Editing a minibinder against a DUF3299 protein

The target is a DUF3299 domain-containing protein from a Saprospiraceae bacterium: MIFNLSVVIGINAQSKDMWTTLGLVTFRTSYNPEYMMETKIPKISGAVEKIDGTIIEVEGYIIPLTGQISQSHFMLSKFPQSTCFFCGKAGPETAMQVFMKNNQKVKITERKVKVKGTLLVNPKDASSLLYTLENAEIFEL

We start from a helical minibinder of 79 residues: MSLEEAAEKYISLIAKDPAGLSSPEGQRLFNEVYEEVKKKVPDITEKEVRRKVVNLAFQMPPDEAVEFFLRLVEKEARQ

Predicted starting complex, target first:
């Protein structure tokens, strides 16, 4: 009898931090003639390319974009909002835009949540976050 | 207030304290940004303006975010 179970389980079933995979990106600075200024150009890994357009689950912290108690569009961050969020030290790979399925409203919480949705990788739009989750569902941890 | 002034105030606010995204002052400043952008790009939505300005503020230091945002609006206005 041959054991052939360990490799598959070790890759997907035991990973609890999607941010590790999403962090497999590097940046270079290049002149962008469209905006007439220097912009950072991401080079995404094969691991990120494989999950582009697929349904993924990400655990993180809600960053609300308005004063509403419930929102259907927000940022999900690897880090809690109380860290230096907009100081320019966090890279684009540490957050994402989230658009809830059917515009369902989510009550804002400071607790870590799990979000499931379709990943979109936006490496060519300098004005967008690198990552977006669409048609998302949220789960309490 | 001008687009540049509104963008500078809004981005500076949220750069100092991310709670500015959801505060009454932050909402007021964002509304000023949106109204000024809409004058130049009439078909743009509030959601798109918010996405653009917040994304830039997250990705780069405040001064660079303002410059990029102003250039983005100018580009959209020329189309």
């Amino acid at each position: 009898m041959i054991f052939n179970l360990s490799v598959v389980i070790g890759i997907n079933a035991q990973s609890k931090d999607m941010w590790t995979t999403l962090g497999l990106v590097t940046f270079r600075t290049s002149y962008n003639p469209e905006y007439m200024m220097e912009t950072k150009i991401p080079k995404i890994s094969g691991a990120v390319e494989k999950i582009d357009g697929t349904i993924i689950e990400v655990e993180g912290y809600i960053i609300p974009l308005t004063g509403q108690i419930s929102q259907s569009h927000f940022m999900l961050s690897k880090f809690p909002q109380s860290t230096c969020f907009f100081c320019g030290k966090a890279g684009p790979e540490t957050a994402m835009q989230v658009f809830m399925k059917n515009n369902q409203k989510v009550k804002i919480t400071e607790r870590k949540v799990k979000v499931k949705g379709t990943l979109l990788v936006n490496p060519k739009d300098a004005s967008s976050l690198l990552y977006t989750l669409e048609n998302a569902e949220i789960f309490e941890l | 207030m001008s687009l540049e002034e509104a963008a500078e105030k809004y981005i500076s606010l949220i750069a100092k304290d991310p709670a500015g995204l959801s505060s009454p002052e932050g909402q007021r400043l964002f509304n000023e940004v949106y109204e000024e952008v809409k004058k130049k790009v009439p078909d743009i939505t509030e959601k798109e303006v918010r996405r653009k300005v917040v994304n830039l503020a997250f990705q780069m230091p405040p001064d660079e975010a303002v410059e990029f945002f102003l250039r983005l609006v100018e580009k959209e206005a020329r189309q």

The site includes a target strand and loop around E34, Y35 and M37, a stretch from I63 to G67, and loops spanning Q81 to F86 and A126 to L130. Binder P18 rests on target Q81, F85 and F86. On the binder's fourth helix, F58 meets a hydrophobic patch including target M75, F85 and L129, while its fifth helix covers target Y35 and M37.

Every structure and binding change here is computed, and none is measured. Each candidate is made from, and compared with, the best design so far, which we call the parent sequence.

If A57M+K75M is engineered into this binder, the target is predicted to find it a looser partner. Binder M57 gains packing against target F86. Methionine at binder position 75 still lies against target E34 and Y35, but cannot form lysine's salt bridge to E34. That loss may outweigh the added packing, though the edits are not tested separately.

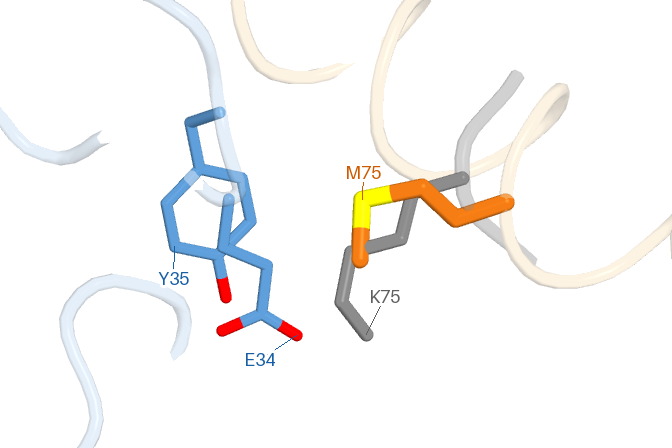
Binder edit K75M beside target E34 and Y35, with the old side chain gray, the new one orange and target residues blue. The close-ups each come from a single predicted structure, whose polar contacts are dashed; a bond that most other predictions lack is treated as absent in the text.

Following L21F+R50F+R71K, the complex shows greatly impaired predicted binding. In the parent sequence, R50 hydrogen-bonds to the backbone of target L65, L21 grazes the same stretch, and R71 bonds to the backbone of target M36. Phenylalanine cannot supply R50's bond and might crowd position 21, but this candidate cannot be placed reliably, so the cause remains a guess.

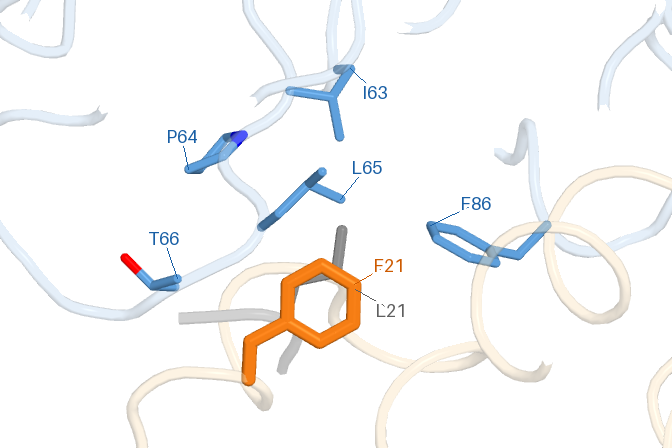
Binder edit L21F with target I63 to T66 and F86.

The binder is changed by R50Q+L56F+M60L, and what follows for modelled binding is severe impairment. Again, no dependable arrangement emerges. Binder L56 and M60 have little contact to lose, so suspicion falls on replacing R50, since a shorter glutamine may not reach target L65.

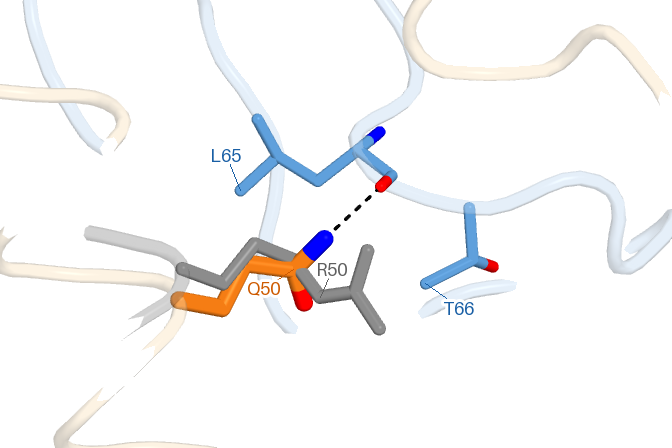
Binder edit R50Q with target L65 and T66.

With E64L+F68Y+R71K built in, we expect a looser partner. Binder L64 gains packing on target M37, Y68 keeps most of phenylalanine's contacts but leaves target S127, and K71 bonds to the backbones of target Y35 and M36. These contacts do not readily explain the decline.

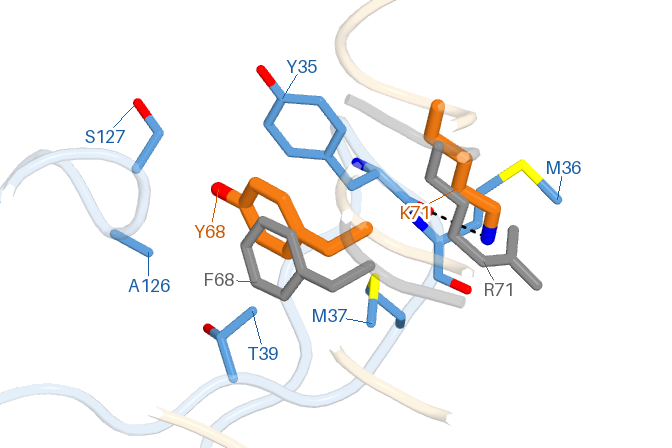
Binder edits F68Y+R71K with target Y35, M36, M37, T39, A126 and S127.

After P18N+N55H+F68S, computed binding falls sharply. Where the binder sits becomes uncertain. The edits remove the proline lying on target F85 and F86, the asparagine bonding to target Q97, and the aromatic ring covering target Y35 and M37. Any of these losses could matter.

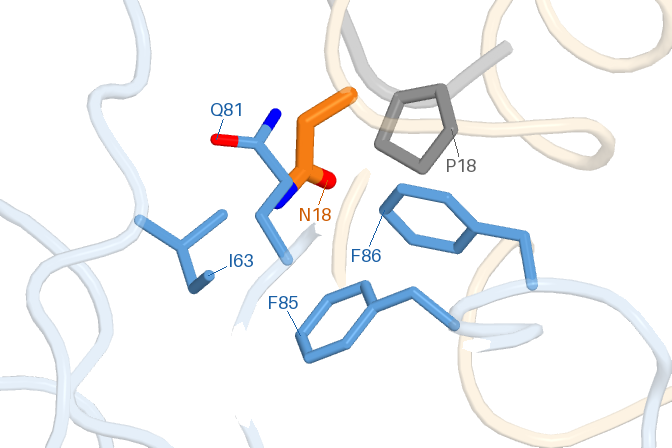
Binder edit P18N, laid onto the earlier design's pose, with target I63, Q81, F85 and F86.

We change the binder by N55K+K75S, and the prediction is a large impairment. There is no trustworthy complex to inspect. Serine cannot keep the salt bridge to target E34, and a long, charged lysine may fit poorly where binder N55 meets target Q97 and L129.

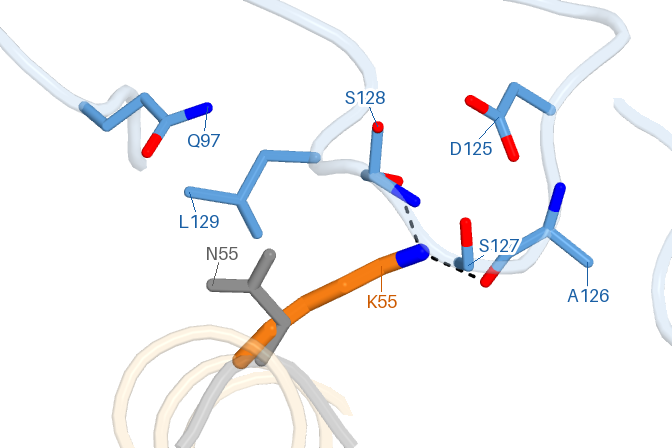
Binder edit N55K with target Q97 and D125 to L129.

If we introduce F58V+Q59T, the target is predicted to hold the binder more loosely. Valine still touches target M75 and F86, but lacks the ring's reach to F85, A95 and L129. Threonine gives up glutamine's hydrogen bond to the backbone of target S128. Both side chains get shorter, which probably leaves this patch underfilled.

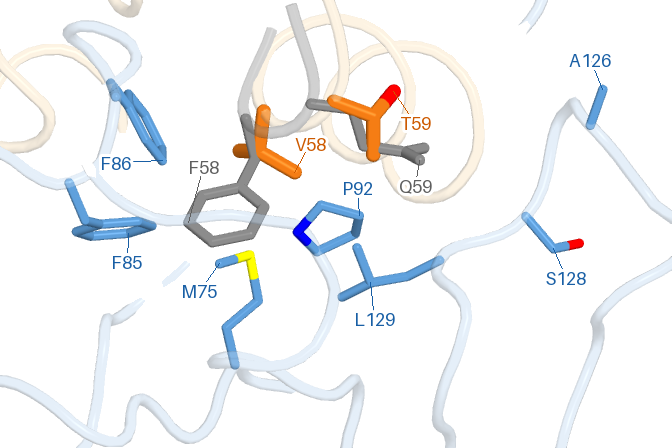
Binder edits F58V+Q59T with target M75, F85, F86, S128 and L129.

Following Q27E+L56A+Q59N, the complex shows improved predicted binding. Where binder Q27 simply leans on target T66, E27 hydrogen-bonds to the backbone of target G67. Binder N59 keeps glutamine's contacts with target S128 and L129 and adds a bond to the A126 backbone, while A56 gives up only glancing contact. Nearby, the backbones of binder A15 and target F85 pair up. A better match to the target's loop backbones may explain the gain, and all three edits enter the parent sequence.

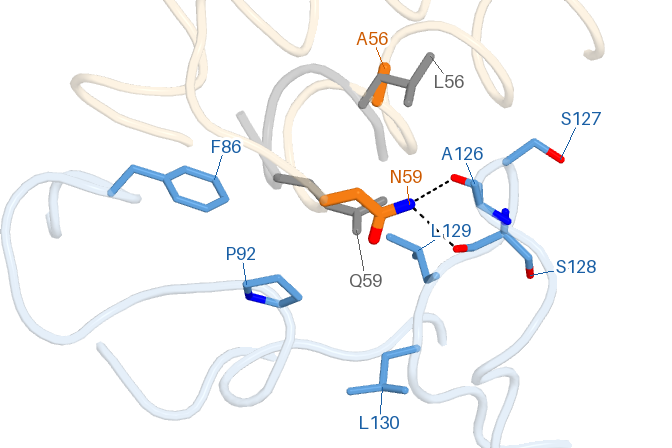
Binder edits L56A+Q59N with target F86, P92 and A126 to L130.

The binder is changed by D17N+S22G, and modelled binding is enhanced. Binder N17 settles against target S82, which aspartate only brushes, while G22 relinquishes serine's packing on target P64. Binder P18 also reaches target S82, and a backbone hydrogen bond joins binder A19 to target Q81. Removing a charge and a side chain may let this segment sit closer. We carry both edits forward.

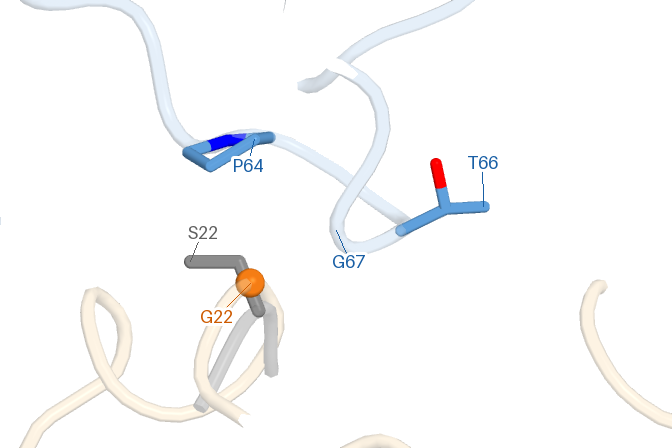
Binder edit S22G with target P64, T66 and G67.

Engineer in E64Q+E67V, and the target is expected to find an essentially unchanged partner. In the current parent sequence, E64 forms a salt bridge with target K40, which glutamine loses. Binder V67 lies on target M37 just as glutamate does. That bridge appears dispensable, unless valine compensates for it. We keep the parent sequence.

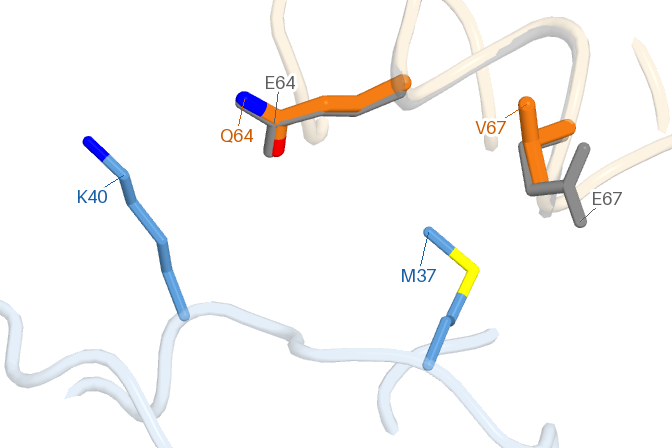
Binder edits E64Q+E67V with target M37 and K40.

Following A19G+L21M, computed binding improves. Binder G19 loses alanine's packing on target Q81 but preserves the backbone bond. Binder M21 rests against target P64 and L65, which leucine hardly reaches. Methionine's longer, flexible chain is a plausible reason, although glycine may contribute too. Both edits join the parent sequence.

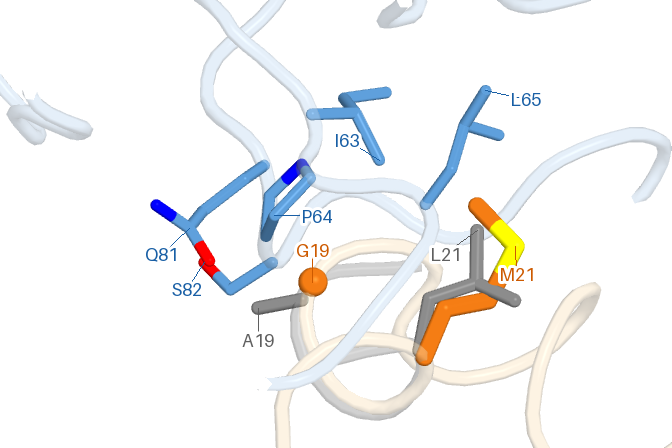
Binder edits A19G+L21M with target I63, P64, L65, Q81 and S82.

We make G19T+R71Y, and what follows is a predicted impairment. Binder T19 touches target Q81 but no longer pairs with its backbone. Binder Y71 trades arginine's bond to the target Y35 backbone for one to E34, and lies on Y35 instead of M36 and M37. Binder F68 also loses target T39. Either disturbance could be responsible.

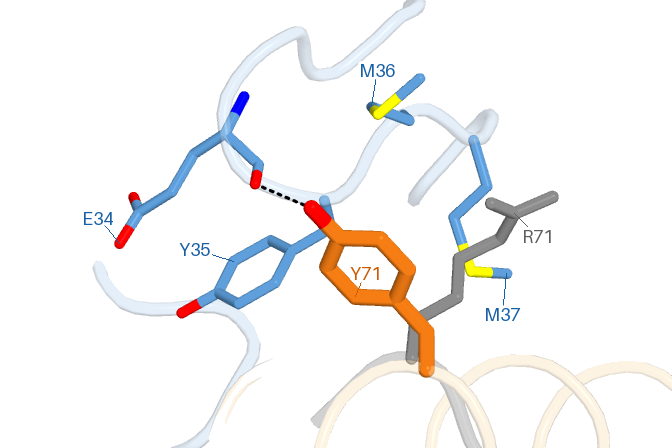
Binder edit R71Y with target E34 to M37.

If K16E+G22A goes in, the target is predicted to bind about as well as before. Binder position 16 only skims target S82 to C84 with either charge. Binder A22 gains packing on target P64, while E27 loses packing on target G67. A methyl group seems tolerable at position 22, but neither edit is kept.

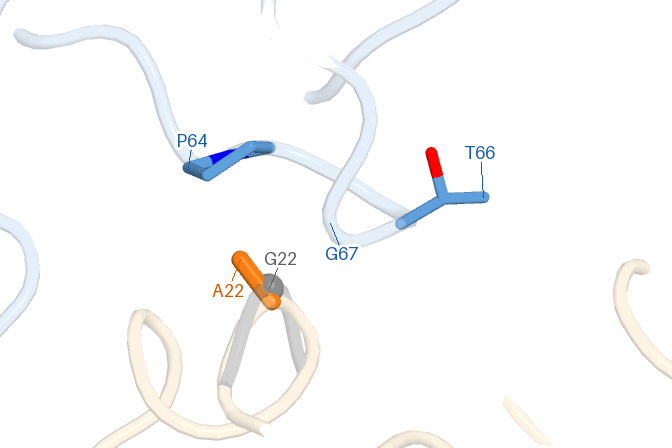
Binder edit G22A with target P64, T66 and G67.

After A15D+N59S+R71L, the complex shows roughly unchanged modelled binding. Binder D15 adds hydrogen bonds to the backbones of target F86 and C87. Meanwhile, S59 loses the bonds to target A126 and S128, and L71 packs against target Y35 and M37 without arginine's backbone bond. Gains and losses may cancel, and the parent sequence stands.

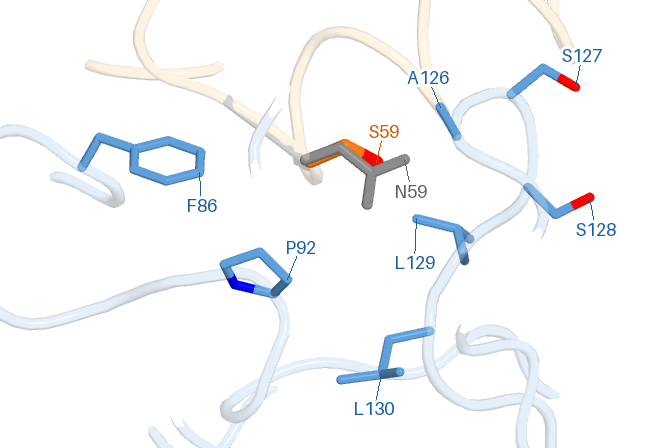
Binder edit N59S with target F86, P92 and A126 to L130.

The binder is changed by A15E+K16I, with no clear net effect on predicted binding. Binder E15 retains the backbone bond to target F85, which needs no side-chain atoms, and I16 stays at the fringe of target S82 to C84. Neither edit is carried forward.

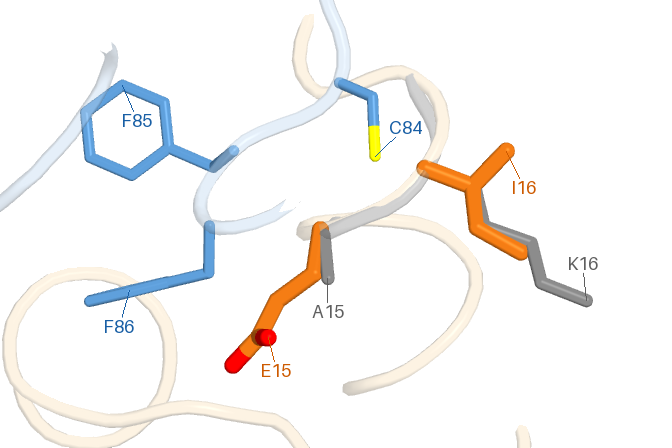
Binder edits A15E+K16I with target C84, F85 and F86.

With G22Y+A57M engineered in, we expect a far looser partner. Binder Y22 reaches target P64 and bonds to Q81, and M57 meets target F86. However, the binder shifts, breaking A15's bond to target F85 and drawing N17 off target S82 and P18 off target I63. Tyrosine's bulk is the likelier cause, since A57M appears earlier with a milder penalty.

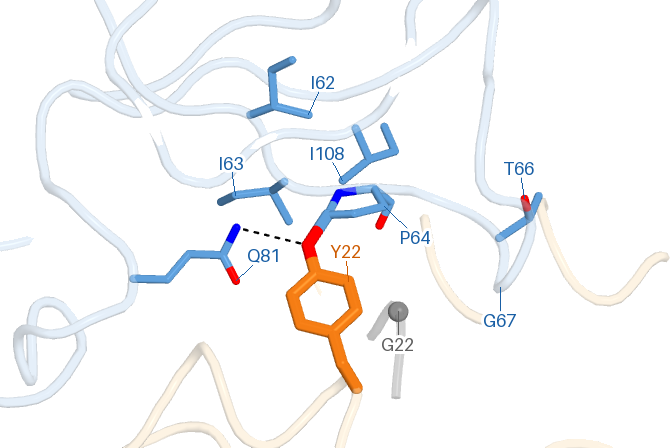
Binder edit G22Y with target I63, P64, T66, G67 and Q81.

The best design therefore carries D17N+A19G+L21M+S22G+Q27E+L56A+Q59N. Its interface is confidently modelled, and it is predicted to bind far better than the start: MSLEEAAEKYISLIAKNPGGMGSPEGERLFNEVYEEVKKKVPDITEKEVRRKVVNAAFNMPPDEAVEFFLRLVEKEARQ

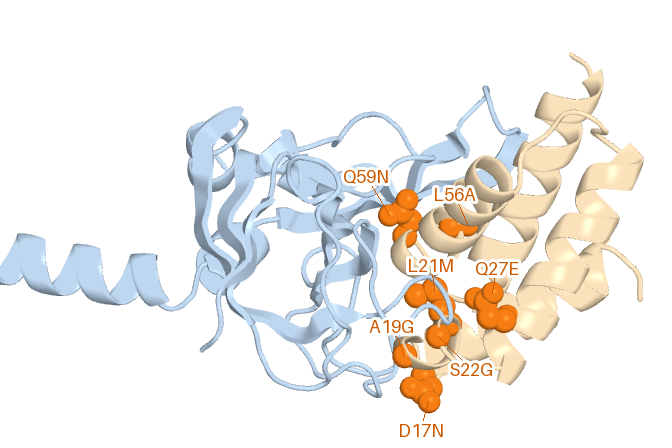
The whole final complex, with the target pale blue, the binder pale orange and side chains that differ from the start as orange spheres.

So what does this target want? The predictions favor hydrogen bonds to its loop backbones: binder A15 to target F85, G19 to target Q81, E27 to target G67, R50 to target L65, and N55 and N59 to target A126 through S128. They also favor nonpolar packing, with binder P18 and aromatic F58 on target I63 and F85, flexible M21 on target P64 and L65, and aromatic F68 on target Y35 and M37. Around these, binder N17 offers a neutral amide to target S82, R71 bonds to target Y35, and K75 pairs its positive charge with target E34.

Because the edits come in groups, each preference is an inference. The side chains at binder positions 15, 16, 64 and 67 appear to allow some freedom. The predictions argue against replacing P18, R50, N55 or K75, shrinking F58 or F68, and putting a branched side chain at 19 or a bulky one at 22, where new contacts can come at the cost of existing backbone bonds.